# Side-chain replacements in a nanobody against a RelE/ParE family toxin

The target was a type II toxin-antitoxin system RelE/ParE family toxin from Hyphomicrobiales.

Target sequence: MRLRLTEAADRDIERILEDTLEFFGPNQLKAYSALIEQALGRVGTDPRGLVTSEREDIGPGVRSLRLADVARRRGAASHSLYFLPRADDADAVTVVLRVLHDRMEPRQRVALAILDRAPNAPPDEGDEPLDAQGASPGLR

Starting nanobody, numbered sequentially along the chain: QVQLVESGGGLVQAGGSLRLSCAASGSIFNLILMGWYRQAPGKQRELVAAITGSGVILYADSVKGRFTLSRDNAKNTVYLQMNSLKPEDTAVYYCNVFADRDYWGQGTQVTVSS

All structures and binding outcomes here came from computational prediction, and none was measured.

## L31A

The first candidate shortened the binder's L31, a CDR1 residue that only grazed target E37, to alanine. The replacement was predicted to be neutral, so the starting design remained the reference, the best design so far. A31 made no consistent target contact, and although the binder shifted its position, the leucine had apparently contributed little.

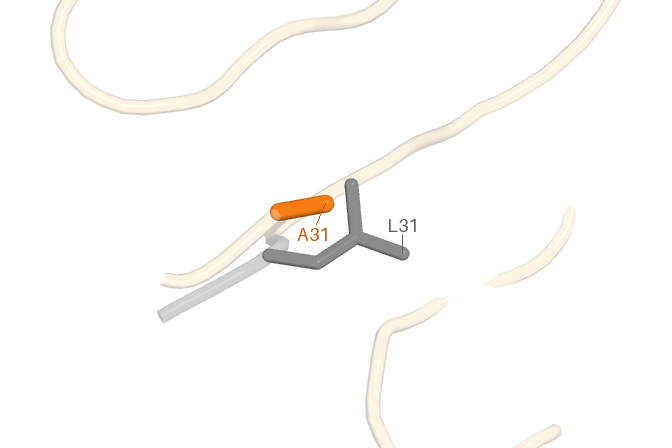
L31A, with the old side chain gray and the new one orange; target residues, blue in the close-ups, were too distant to draw here. In every panel, a dashed line is a polar contact in that particular model; the text counts only contacts that most of the models share.

## L58Y

In CDR2, binder L58 rested against target E14 and L17, both in a helix. With tyrosine in its place, predicted binding was far weaker, and leucine was retained. The candidate could not be placed reliably on the target, so its contacts were unknown. A rigid ring with a polar tip may have fitted poorly where a compact, nonpolar side chain had sat.

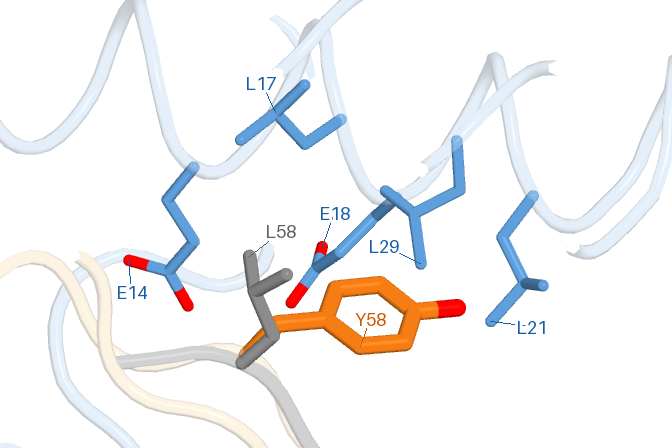
L58Y overlaid on the reference pose, with target E14, L17, E18, L21 and L29.

## D102H

Histidine replaced the binder's D102, a CDR3 residue that formed a salt bridge with target K30. This was expected to reduce affinity sharply, and the reference stood. No dependable binding arrangement emerged. Histidine is mostly uncharged at neutral pH, so the likely cost was the loss of a negative partner for the lysine.

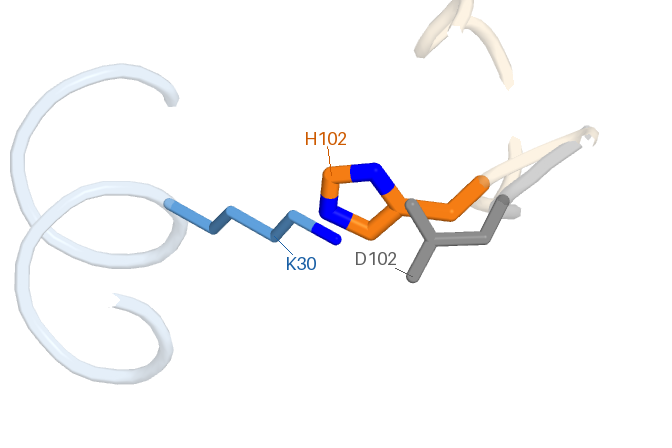
D102H superimposed on the reference pose beside target K30.

## Y59L

Binder Y59, in CDR2, made only glancing contact with target E18 before it was changed to leucine. Predicted binding stayed about the same, and the replacement was not adopted. L59 touched E18 just as lightly, suggesting that the interface depended little on the aromatic ring.

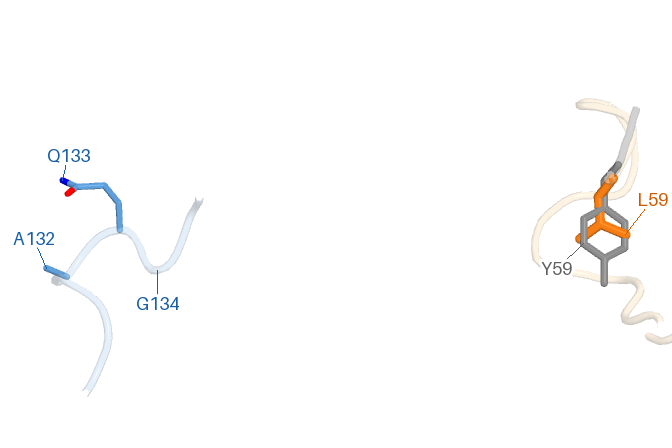
Y59L, shown with target A132, Q133 and G134.

## L33V

The binder's L33, in CDR1, nestled against target L29, K30 and S33. Exchanging it for valine was predicted to be strongly deleterious, so leucine stayed. The resulting complex was too uncertain to assign contacts. Valine is also hydrophobic, but it is shorter and branches closer to the backbone, and it probably could not fill the same space.

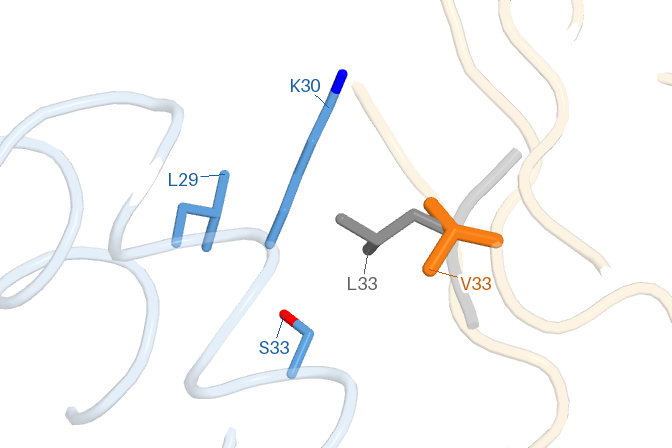
L33V laid onto the reference pose, with target L29, K30 and S33.

## F29S

Serine replaced binder F29, a CDR1 residue with no persistent target contact. Predicted binding was stronger, and this candidate became the reference. S29 made no persistent contact either, so the contacts did not explain the gain. An indirect effect on the shape of the loop was one possibility.

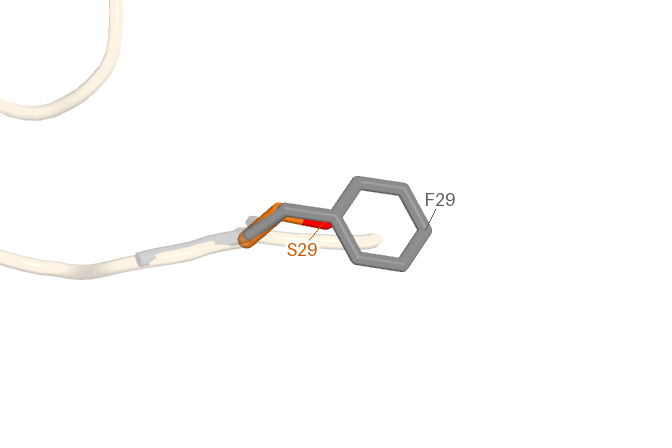
F29S, with no target residue near enough to be drawn.

## L58Q

In the reference carrying F29S, binder L58 lay against target E14, L17 and L29. Glutamine at this CDR2 position was expected to reduce affinity greatly and was discarded. The prediction gave no trustworthy placement for the binder. Glutamine is close to leucine in size, but its polar amide was probably a poor neighbor for the target's leucines.

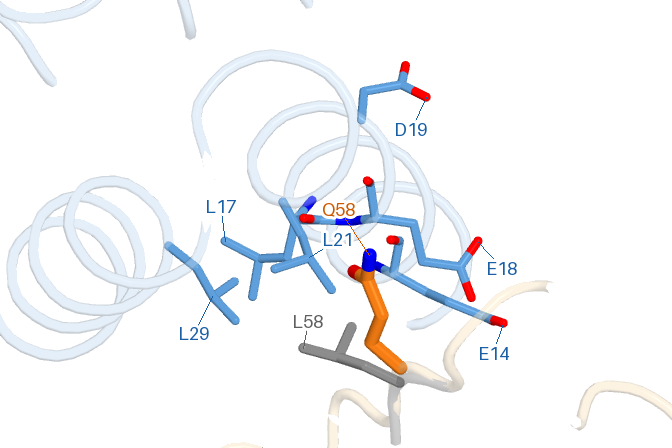
L58Q overlaid on the reference pose, with target E14, L17, E18, D19, L21 and L29.

## T52Y

This candidate put tyrosine in place of binder T52, which hydrogen-bonded from CDR2 to target E37. Predicted binding was much weaker, and threonine was kept.

Y52 still hydrogen-bonded to E37 and also pressed against target I13, L17, S33 and E37. Binder I32, L47 and L58 gained contacts with target E37, P26 and E18, respectively. However, binder S54 lost its hydrogen bonds to E37, including the backbone one, and binder V56 lost contact with target I13. The bulky ring seemed to have displaced neighboring interactions that mattered more than those it added.

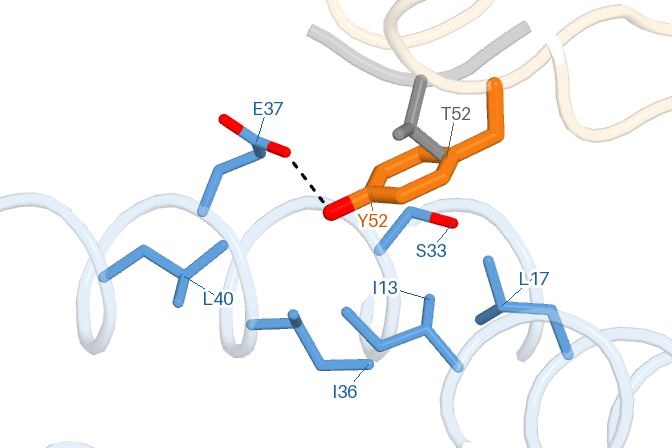
T52Y among target I13, L17, S33, I36, E37 and L40.

## F98Y

Binder F98, in CDR3, leaned on target K30 and was changed to tyrosine. The replacement was predicted to be beneficial and joined F29S in the reference. Y98 preserved the K30 contact, while binder L58 gained one with target E18. The ring could still lie along the lysine's hydrocarbon stem, and the hydroxyl may have suited the polar surroundings, although no new hydrogen bond was identified.

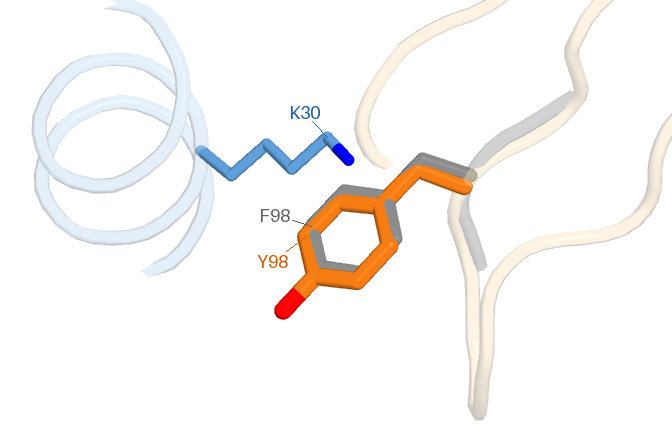
F98Y next to target K30.

## D102R

Arginine took the place of binder D102, the CDR3 salt-bridge partner of target K30. The predicted effect was severely deleterious, leaving the reference unchanged. No reliable complex was obtained. Reversing the charge removed the attraction to K30 and probably introduced repulsion as well.

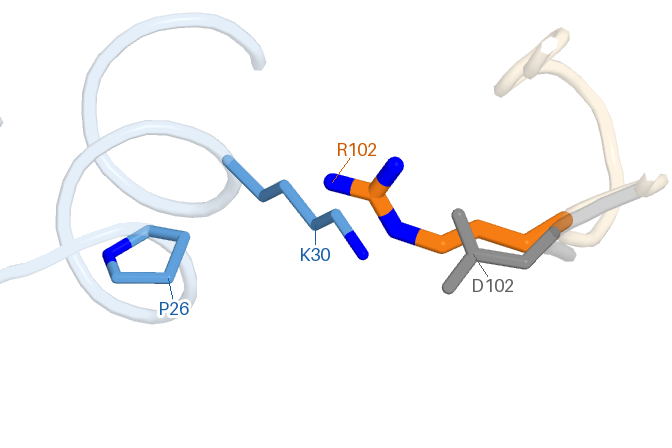
D102R superimposed on the reference pose, with target P26 and K30.

## G55K

Binder G55, in CDR2, only brushed target D10 and was replaced by lysine. Expected affinity was essentially unchanged, so glycine remained. K55 also made only marginal contact with D10, and binder V56 lost its packing against that residue. The lysine formed no salt bridge, which suggested that being near an opposite charge was not enough.

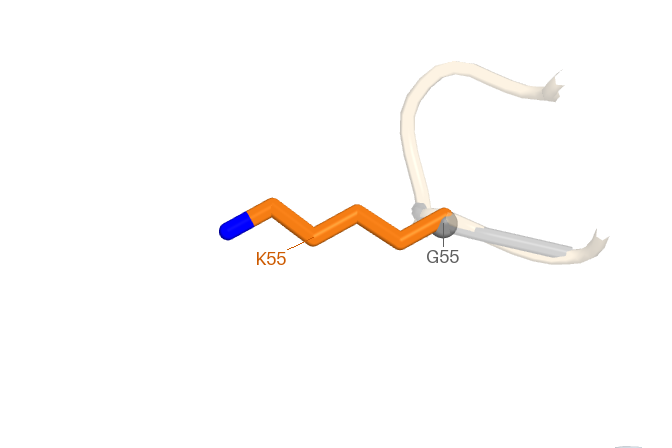
G55K, with the reference binder laid onto the new pose and no target residue close enough to draw.

## D102F

Here the CDR3 aspartate that paired with target K30, binder D102, became phenylalanine. Far weaker binding was predicted, and aspartate was retained. The binder's position on the target was left uncertain. An aromatic ring can lie against a lysine, but phenylalanine, like histidine and arginine, lacked the negative charge that this position appeared to need.

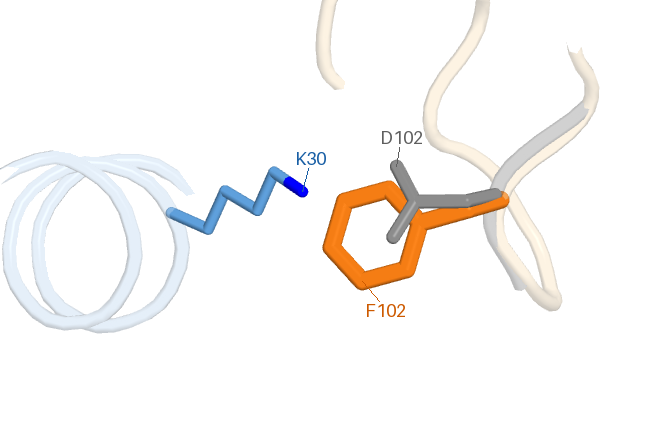
D102F placed on the reference pose near target K30.

## L58R

Binder L58, by now in contact with target L17, E18 and L29, was changed to arginine. A large reduction in affinity was expected, and the candidate was set aside. The binder adopted a different pose, in which R58 hydrogen-bonded to the backbone of target L21 and E22 and lay against target L21 and G25. The long, charged side chain probably could not settle into leucine's partly nonpolar site, despite the glutamates nearby.

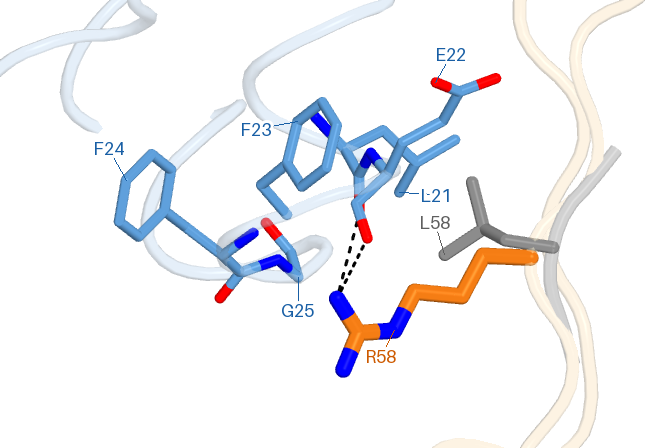
L58R, with the reference binder laid onto the new pose, beside target L21, E22, F23, F24 and G25.

## L58S

Serine was substituted for the same CDR2 leucine, which sat against target L17, E18 and L29. The change was predicted to be highly deleterious and was not carried forward. No convincing pose was found. Small, polar serine presumably left the target's leucines uncovered. Together with tyrosine, glutamine and arginine, it pointed to a need for both nonpolar character and a leucine-like shape.

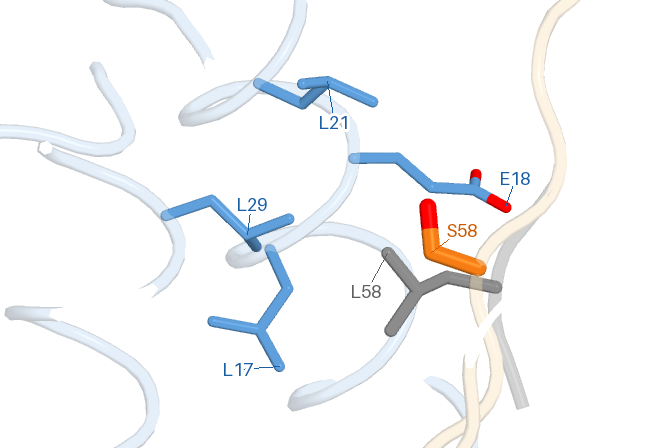
L58S overlaid on the reference pose, with target L17, E18, L21 and L29.

## S54H

Histidine replaced binder S54, a CDR2 residue whose hydrogen bonds to target E37 included one through the backbone. This was expected to enhance affinity, and the candidate became the reference. H54 maintained the hydrogen bonding and added close contact with target E37 and L40. Its ring likely helped by covering more surface without giving up serine's polar role.

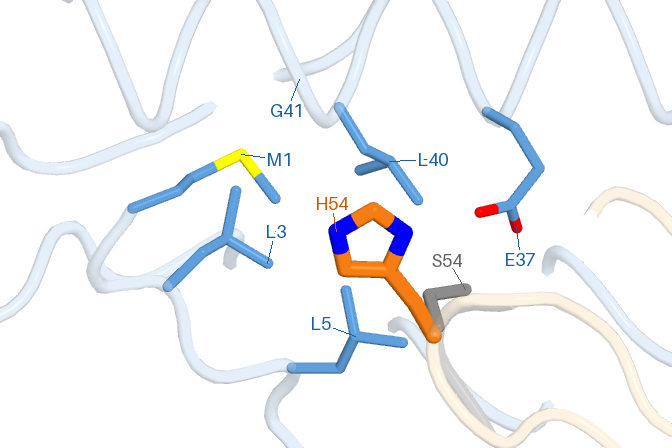
S54H with target M1, L3, L5, E37, L40 and G41.

## The design with F29S, F98Y and S54H

The best design overall combined F29S, F98Y and S54H. Its predicted binding was far stronger than that of the starting nanobody, and its interface was modelled with confidence.

Final sequence: QVQLVESGGGLVQAGGSLRLSCAASGSISNLILMGWYRQAPGKQRELVAAITGHGVILYADSVKGRFTLSRDNAKNTVYLQMNSLKPEDTAVYYCNVYADRDYWGQGTQVTVSS

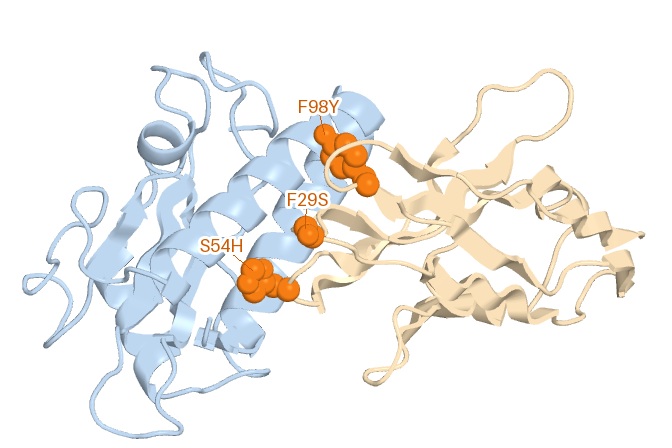
The whole final complex, with the target pale blue, the binder pale orange and the side chains that differed from the start as orange spheres.

## What the predictions favored

On this largely helical site, the predictions favored closely fitting nonpolar side chains supported by specific polar contacts. Leucine was preferred at binder position 33, against target L29, K30 and S33, and at position 58, against target L17, E18 and L29. Target K30 was best served by a negative charge at binder 102 and by tyrosine rather than phenylalanine at 98. Around target E37, the preferred pairing was a small hydrogen-bonding threonine at binder 52 and a histidine at 54 that also reached target L40. Serine was favored over phenylalanine at binder 29, for no evident contact-based reason.

Binder I32, L47 and V56 supplied further packing, and K64 formed salt bridges with target E14 and E18, while binder D61 sat near the like-charged target E22. None of these was varied, so their preferences remained open. The replacements at binder 31, 55 and 59 made little predicted difference, and the final design's Y59 hydrogen-bonded to target E18 through the backbone.

The predictions argued against shortening binder L33, putting polar, charged or bulky aromatic residues at 58, removing the negative charge at 102, or crowding position 52 at the expense of the neighboring hydrogen bonds to target E37.